Scientist: A phenylalanine on a loop marks this site on NusG, the transcription termination/antitermination protein of Streptococcus pyogenes serotype M1. Our binder is an 83-residue minibinder with three helices.

The target is: MLDSFDKGWFVLQTYSGYENKVKENLLQRAQTYNMLDNILRVEIPTQTVNVEKNGQTKEIEENRFPGYVLVEMVMTDEAWFVVRNTPNVTGFVGSHGNRSKPTPLLEEEIRAILLSMGQTIDVFDTNIKEGDVVQIIDGAFMGQEGRVVEIENNKVKLMLNMFGSETVAEVELYQIAEL

The starting binder is: GEEDLERAFEPIALFILVIFEGSSPELRAALREELRVIFIPYMKLIGAAEKAGDDAANPRFQREFRDERQTARRKYERLARQE

Modelled complex:
């Protein structure tokens, strides 16, 4: 284990909205300046969010830290210069001067961020669609079965058959389960 | 100055505290303050070493800063488990 590598994860400050351009430019500059041994990875800390709309699930990537880009690099004066002069990079985080060496993130700190990037958050937890037959598991109609006729956000309209009469009931998604 | 160091601390604190996103606001605030108290003196030492051209001191202060952060983290991990 050699501290002589000075390898670590560092945070770049960028103009908000330019994170992807910075990533692309930095990787291109690493190749152009023959710095691929020093500039190893560039990551934008995003999180996958599943958004359900009208029975369709759509994945959206949300940036957790707008205006910041993570770079795994071996810190040398030359690598610092290449990174700092990348268009739309405003500086390294954890530095107090023009040429001050920044403080890297610790392994456990970066591990937590990278793990959160691999997590998916469901905004609407549903695989239920129109036409499905479901059971009500909570509320006044608990135990009844119904056919989904409409889903809007977290509200579900069900057609119930009660003693030969069709009745529309509106329930929350958490109140129903797939059969 | 010290105002610049406070400004430099804020974004890095954001990333260091990710580990504790599920902890109480009070515990996170306490850890944040402890990290700030550690950060400011070490950045002054590192800055002074850089000005002096002391190539041996900078890596030493960086390692000491890392060690102090790890010590604080383990303390607060223990406290977080008690919540």
């Amino acid at each position: 284990m050699l501290d002589s590598f000075d390898k670590g994860w560092f945070v770049l400050q960028t103009y908000s909205g330019y994170e992807n351009k910075v990533k692309e430019n930095l990787l291109q500059r690493a190749q152009t300046y023959n710095m691929l041994d020093n500039i190893l990875r560039v990551e934008i800390p995003t999180q996958t969010v599943n958004v359900e709309k009208n029975g369709q699930t759509k994945e959206i990537e949300e940036n957790r830290f707008p205006g910041y880009v993570l770079v795994e690099m071996v810190m040398t004066d030359e690598a610092w210069f290449v990174v700092r002069n990348t268009p739309n990079v405003t500086g390294f985080v954890g530095s107090h001067g023009n040429r001050s060496k920044p403080t890297p993130l610790l392994e456990e700190e970066i591990r937590a961020i990278l793990l959160s990037m691999g997590q998916t958050i469901d905004v609407f937890d549903t695989n239920i669609k129109e036409g499905d037959v479901v059971q009500i598991i909570d509320g006044a109609f608990m135990g009844q079965e119904g056919r989904v006729v409409e889903i809007e956000n977290n509200k579900v309209k069900l057609m119930l058959n009660m003693f030969g009469s069709e009745t529309v009931a509106e329930v929350e998604l958490y109140q129903i389960a797939e059969l | 100055g010290e105002e610049d160091l406070e400004r430099a601390f804020e974004p890095i604190a954001l990333f260091i505290l990710v580990i504790f996103e599920g902890s109480s606001p009070e515990l996170r605030a306490a850890l944040r303050e402890e990290l700030r108290v550690i950060f400011i003196p070490y950045m002054k030492l590192i800055g002074a070493a850089e000005k002096a051209g002391d190539d041996a001191a900078n890596p030493r202060f960086q390692r000491e800063f890392r060690d102090e952060r790890q010590t604080a983290r383990r303390k607060y991990e223990r406290l977080a488990r008690q919540e």

Colleague: All the structures and binding effects we discuss are computed, not measured. That phenylalanine is target F65, distinct from the binder's own F65. Changes are always in the binder. The start is our reference until a mutant is predicted to bind better, and only then do changes carry forward.

Scientist: Take I16A with K51D. I16 rests against target E109, while K51 has no steady partner. Keep it or drop it?

Colleague: Drop it; predicted binding suffers badly, and the mutant has no reliable placement. Either the smaller side chain or the charge reversal could be responsible.

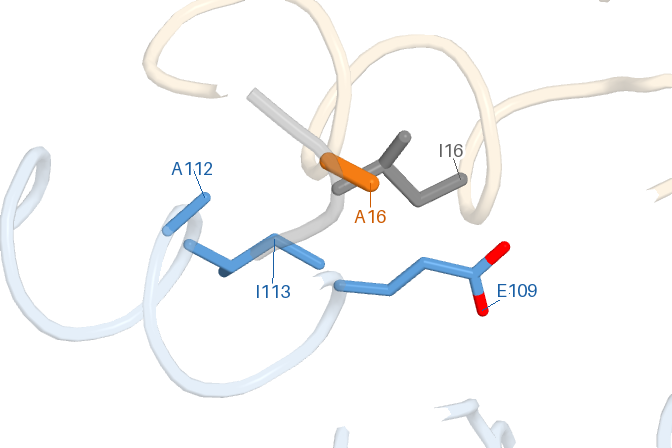
I16A near target E109, A112 and I113, with the old binder overlaid on the new pose, the old side chain gray, the new orange and target residues blue. Each close-up shows one of several predicted models, with close polar atoms joined by dashes; the discussion ignores those that don't recur across predictions.

Scientist: In A8W, F15Y and Q70M, A8 grazes target G94 and S95, F15 nestles among target V11, F65, Y68, L70, L105 and I113, and Q70 meets target L106. Would this bind less well?

Colleague: Yes, far less well in the prediction, with no dependable pose. Burying tyrosine's hydroxyl in that greasy pocket may be costly, though the bulky tryptophan is also suspect.

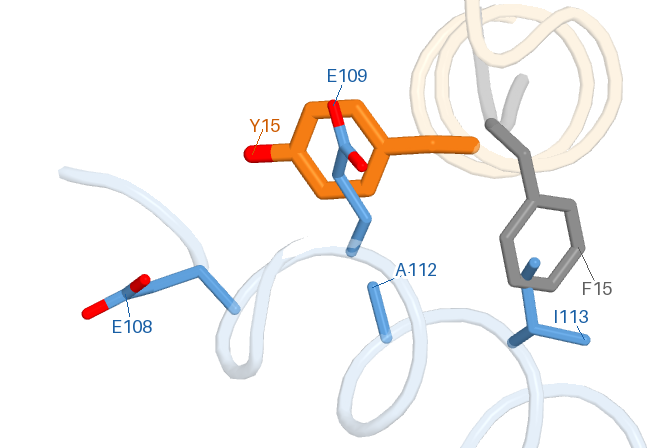
F15Y in overlay, with target E108, E109, A112 and I113.

Scientist: Suppose we swap in I19Y, Q62Y and R69K. Loop residue I19 touches target E108 and E109, and Q62 skims target K101 through P104. R69 hydrogen-bonds to target P104's backbone and leans on L106. An upgrade?

Colleague: No, a large predicted downgrade, leaving the docking uncertain. The rings may crowd the interface, and lysine may not reproduce arginine's hydrogen bonding.

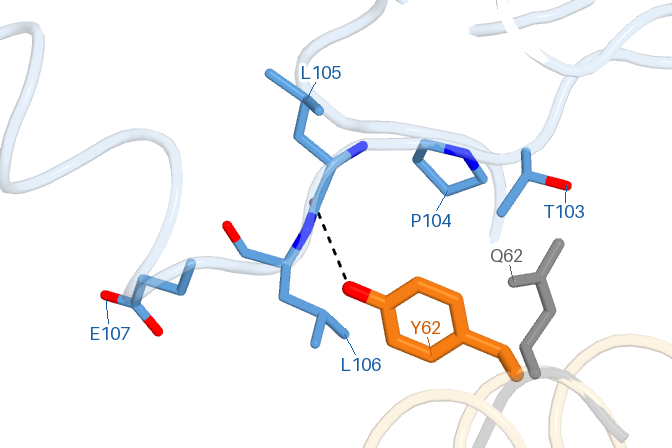
Q62Y in overlay, with target T103 through E107.

Scientist: What happens to affinity with R63Y, F65V and R73H, all in helix 3? R63 brushes target D3, binder F65 contacts target T103, and R73 forms a salt bridge with target E108.

Colleague: Predicted affinity falls steeply, and no convincing complex emerges. Removing positive charges near acidic target residues might contribute, as might shrinking the phenylalanine.

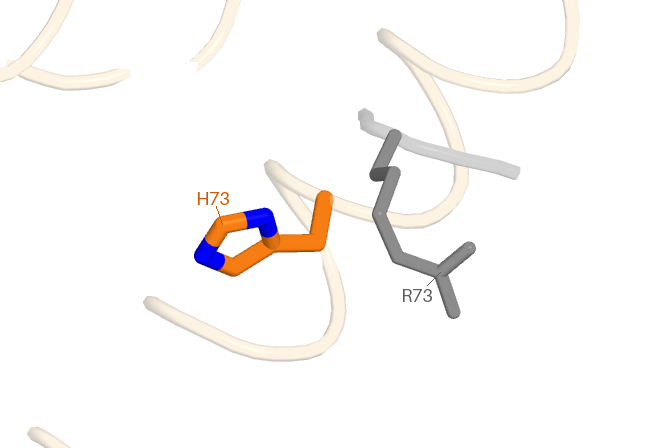
R73H, with the old binder overlaid on the new pose.

Scientist: A8L, I12W and I16R alter helix 1, where A8 grazes target G94 and S95, I12 meets target T103, and I16 target E109. Does this outperform the reference?

Colleague: No, it is predicted to underperform badly, with no settled pose. Every replacement is larger, so I suspect this face has little spare room.

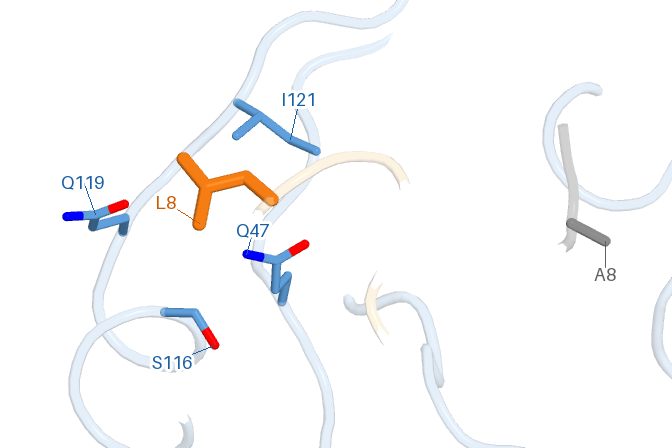
A8L in overlay, with target Q47, S116, Q119 and I121.

Scientist: Would you keep P41A, G47S and P59A? Neither proline has a steady target contact, and G47, in helix 2, just reaches target H96.

Colleague: Drop them; predicted binding suffers and the placement becomes unreliable. Those sparse contacts don't explain why.

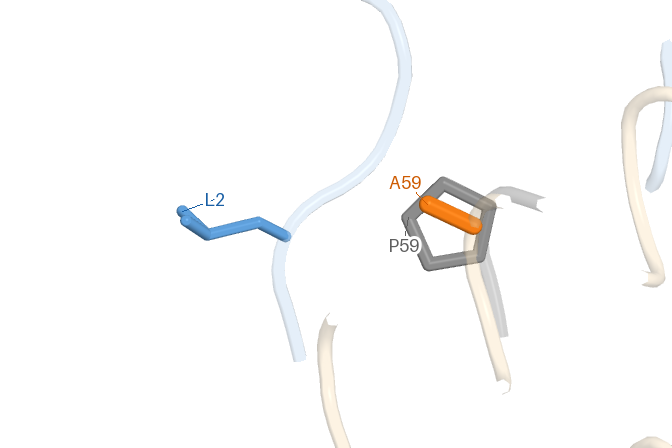
P59A in overlay, with target L2.

Scientist: Consider P11W, F65E and R66I. P11 sits against target Y68 and V93, binder F65 against target T103, and R66 against target L106. Would binding be weaker?

Colleague: Yes, much weaker as modelled, without a trustworthy pose. Tryptophan may not fit where compact proline does, and glutamate puts a charge where a ring was packing.

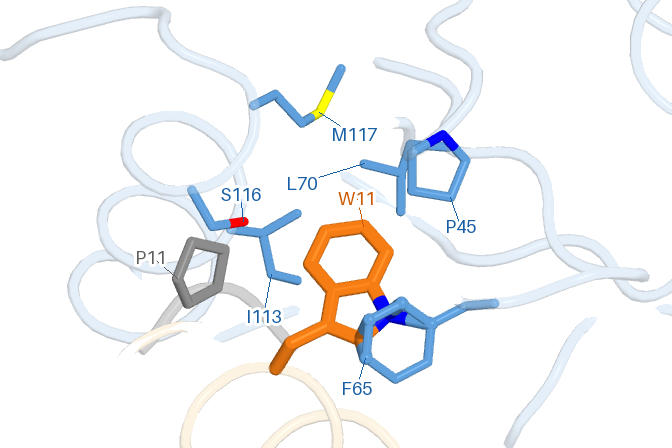
P11W in overlay, with target residues including F65, L70 and I113.

Scientist: Would E21F with G47R be an upgrade? Loop residue E21 makes a salt bridge with target R64, and G47 lightly touches target H96.

Colleague: No, a predicted downgrade, with docking unresolved. Phenylalanine cannot pair with a charge, which may matter, but so may arginine's bulk in place of glycine.

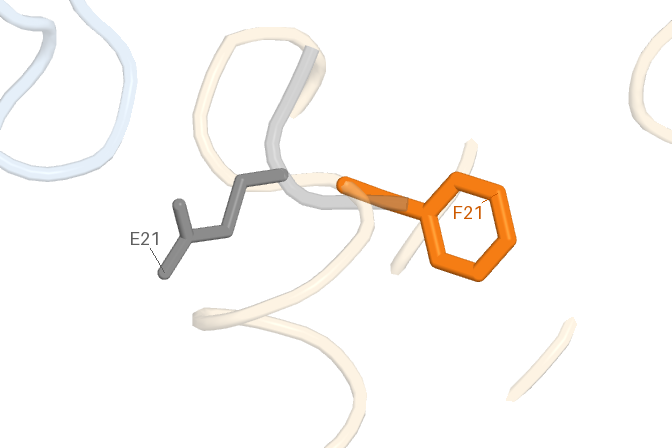
E21F, with the old binder overlaid on the new pose.

Scientist: Describe the effect of A8G, I12V and I19G. A8 skims target G94 and S95, I12 lies on target T103, and I19 on target E108 and E109.

Colleague: Predicted affinity rises sharply, making this the reference. G8 has no steady contact, V12 grazes target V93 and G94, and G19 grazes target A112. Binder R73 gains packing with target E109, while binder L5 eases off target H96 and binder F15 off target L70 and L105. Less bulk may let the binder seat more comfortably, though no single change can take the credit.

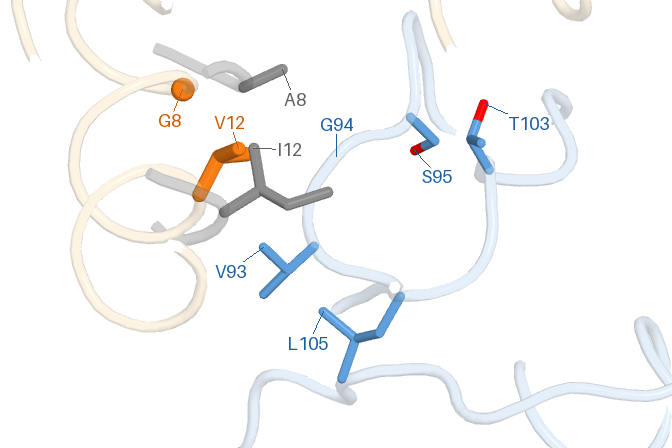
I12V and A8G, with target V93, G94, S95, T103 and L105.

Scientist: Does E50Q with R69L beat that reference? E50 hydrogen-bonds to target S100. R69 bonds to target P104's backbone, rests on L106 and forms a salt bridge with E109.

Colleague: No, it is predicted to fall far short, with no clear pose. Leucine can make neither of arginine's polar interactions, a plausible cause, although E50Q may contribute.

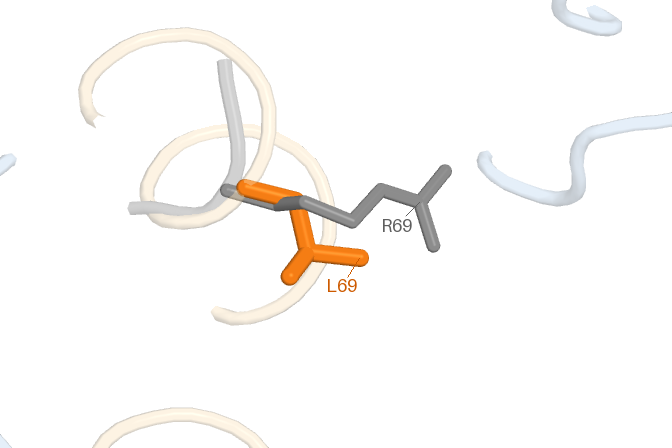
R69L, with the old binder overlaid on the new pose.

Scientist: I16K and R69S replace residues that both touch target E109, with R69 also holding target P104 and L106. Keep or drop?

Colleague: Drop; computed binding suffers greatly, and the binder cannot be placed with confidence. Serine is probably too short to stand in for arginine, and lysine at 16 evidently offers no rescue.

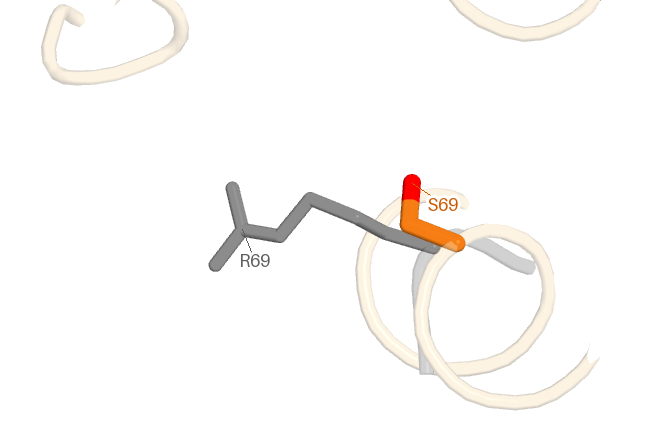
R69S, with the old binder overlaid on the new pose.

Scientist: Would L14I with I46S bind less well? L14 presses against target F65, and I46, in helix 2, brushes target H96.

Colleague: Yes, less well by prediction. I14 still meets target F65, and S46 grazes target S100. Binder Y42 gains a hydrogen bond to target T103, and binder M43 settles against target G94 and S95. However, the hydrogen bonds from binder M43 to target H96 and binder E50 to target S100 disappear, perhaps outweighing those gains.

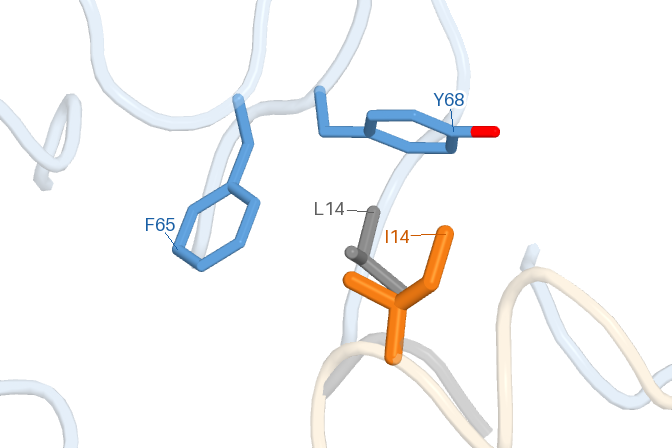
L14I, with target F65 and Y68.

Scientist: Suppose we introduce I16H, R66Q and E77F. I16 contacts target E109, R66 contacts target L106, and E77 scarcely reaches target E108. Is that a step up?

Colleague: No, a predicted step down. H16 hydrogen-bonds to target E109, Q66 moves onto target T103 and P104, and binder Q62 bonds to T103's backbone. Yet binder M43 loses its bond to target H96, and binder F65 leaves target T103. New hydrogen bonds apparently need not repay what is displaced.

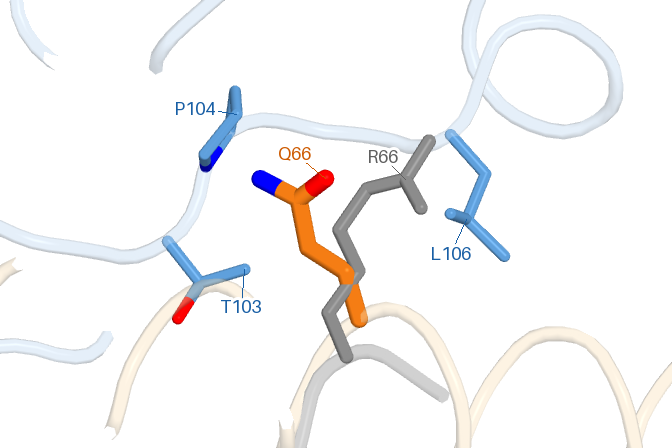
R66Q, with target T103, P104 and L106.

Scientist: How does affinity respond to P11Y, Q62T and R73K? P11 lies against target Y68 and V93, Q62 skims target K101 and T103, and R73 runs along target E108 and E109.

Colleague: Predicted affinity plunges, and the pose is uncertain. As with P11W, a large ring may crowd the target, though neither mutant isolates that change.

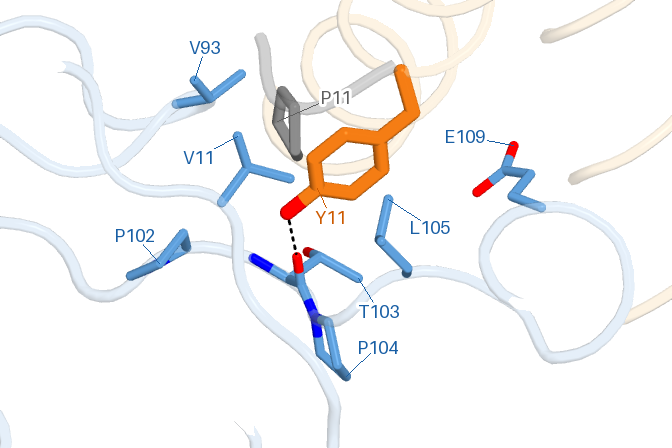
P11Y in overlay, with target V11, V93, P102 through L105, and E109.

Scientist: Take F15M, I16K and M43T. F15 sits among target V11, F65, Y68 and I113, I16 meets target E109, and M43 has a backbone hydrogen bond with target H96. Does this outperform the reference?

Colleague: No, its predicted binding is far poorer, with no reliable docking. Flexible methionine may fill the pocket less well than a flat ring, but the other changes cloud that reading.

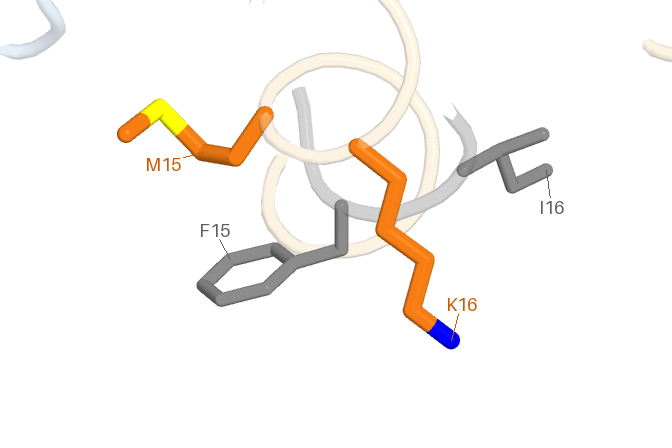
F15M and I16K, with the old binder overlaid on the new pose.

Scientist: Would you keep L5N, Q70T and R73L? L5 grazes target H96, Q70 rests on target L106, and R73 on target E108 and E109.

Colleague: Drop them; modelled binding suffers. N5 brushes target S95 and H96, T70 hydrogen-bonds to target E108, and L73 retains both glutamate contacts. The pose shifts, bringing helix 1 against target L105 while separating binder L14 from target F65 and breaking binder E50's bond to target S100. Those losses may be the cost.

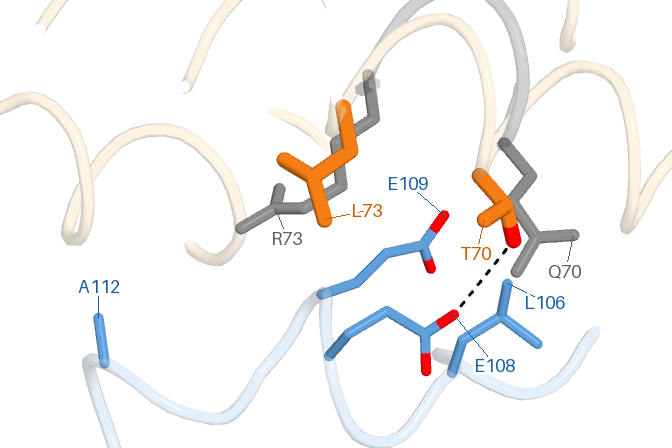
R73L and Q70T, with target L106, E108, E109 and A112.

Scientist: Would F15T with Q62L weaken binding? F15 occupies the pocket beside target F65 and Y68, while Q62 hardly meets target K101 and T103.

Colleague: Yes, predicted binding is much weaker, with no credible pose. Small, polar threonine probably leaves the pocket underfilled, though Q62L could share the blame.

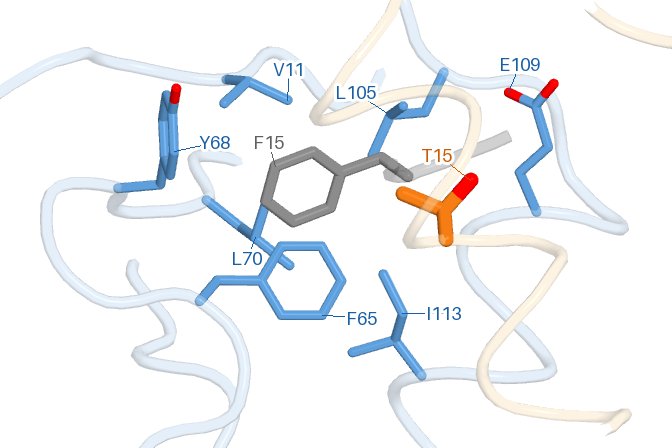
F15T, with target residues including V11, F65, Y68 and I113.

Scientist: Suppose we swap in R66Y and R73Y. R66 leans on target L106, and R73 on target E108 and E109. An upgrade?

Colleague: Yes, a predicted upgrade, and it becomes the reference. Y66 covers target T103, P104 and L106 and hydrogen-bonds to E107's backbone, while Y73 lies against target L106 and E108. Binder I16 gains a backbone hydrogen bond with target E109, and binder R28 a salt bridge with target D138, though binder E21 nears the like-charged target E172. Broad rings plausibly suit the surface around that leucine, but the credit belongs to the pair.

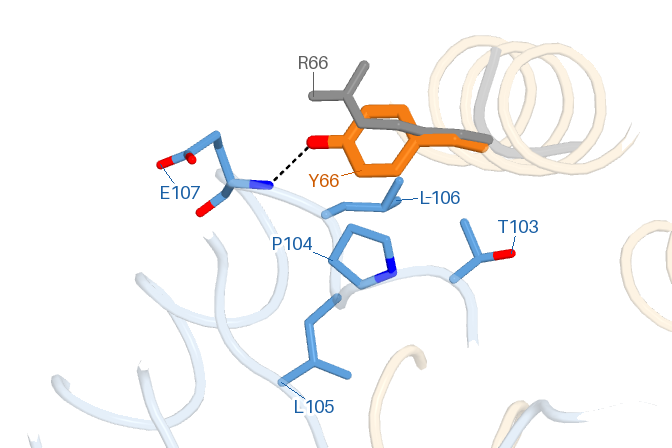
R66Y in overlay, with target T103 through E107.

Scientist: Describe the effect of I16A, K51D and P59A. I16 has that packing and backbone bond with target E109, whereas K51 and P59 have no steady partners.

Colleague: Predicted affinity rises, so these carry forward. A16 only grazes target E109, which binder Y73 now contacts, and D51 and A59 make no lasting contact. The possible repulsion with target E172 goes, as do the bridge to target D138 and binder R32's contact with target G139. That doesn't clearly explain the gain. I16A with K51D fares badly in the starting binder, so the intervening changes, P59A or both seem to matter.

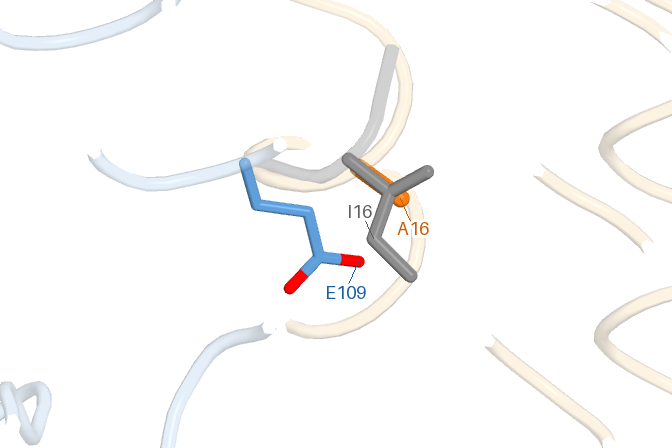
I16A, with target E109.

Scientist: Which design is best overall?

Colleague: This last mutant, predicted to bind far better than the start, with a confidently modelled interface. It carries A8G, I12V, I16A, I19G, K51D, P59A, R66Y and R73Y.

Its sequence is: GEEDLERGFEPVALFALVGFEGSSPELRAALREELRVIFIPYMKLIGAAEDAGDDAANARFQREFYDERQTAYRKYERLARQE

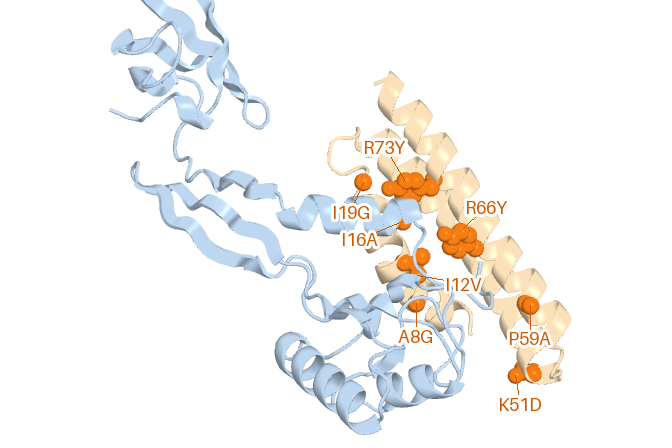
The final complex, with the target pale blue, the binder pale orange and side chains that differ from the start as orange spheres.

Scientist: So what does this target want from a binder?

Colleague: The predictions favor a hydrophobic center: binder F15 among target V11, F65, Y68 and I113, flanked by binder P11, L14 and V18. Around it they favor small residues at 8, 12 and 19, with alanine at 16 depending on context. On helix 3, they favor tyrosines at 66 and 73 around target L106, and arginine at 69 reaching target P104's backbone and E109. Polar links complete the interface, from binder E21, M43, E50 and R74 to target R64, H96, S100 and E108 respectively.

Because the changes come in groups, each preference is an inference. Still, the predictions argue against large rings at 11, added bulk at 8, 12 and 19, replacing binder F15 or R69, and trading away the hydrogen bonds to target H96 and S100.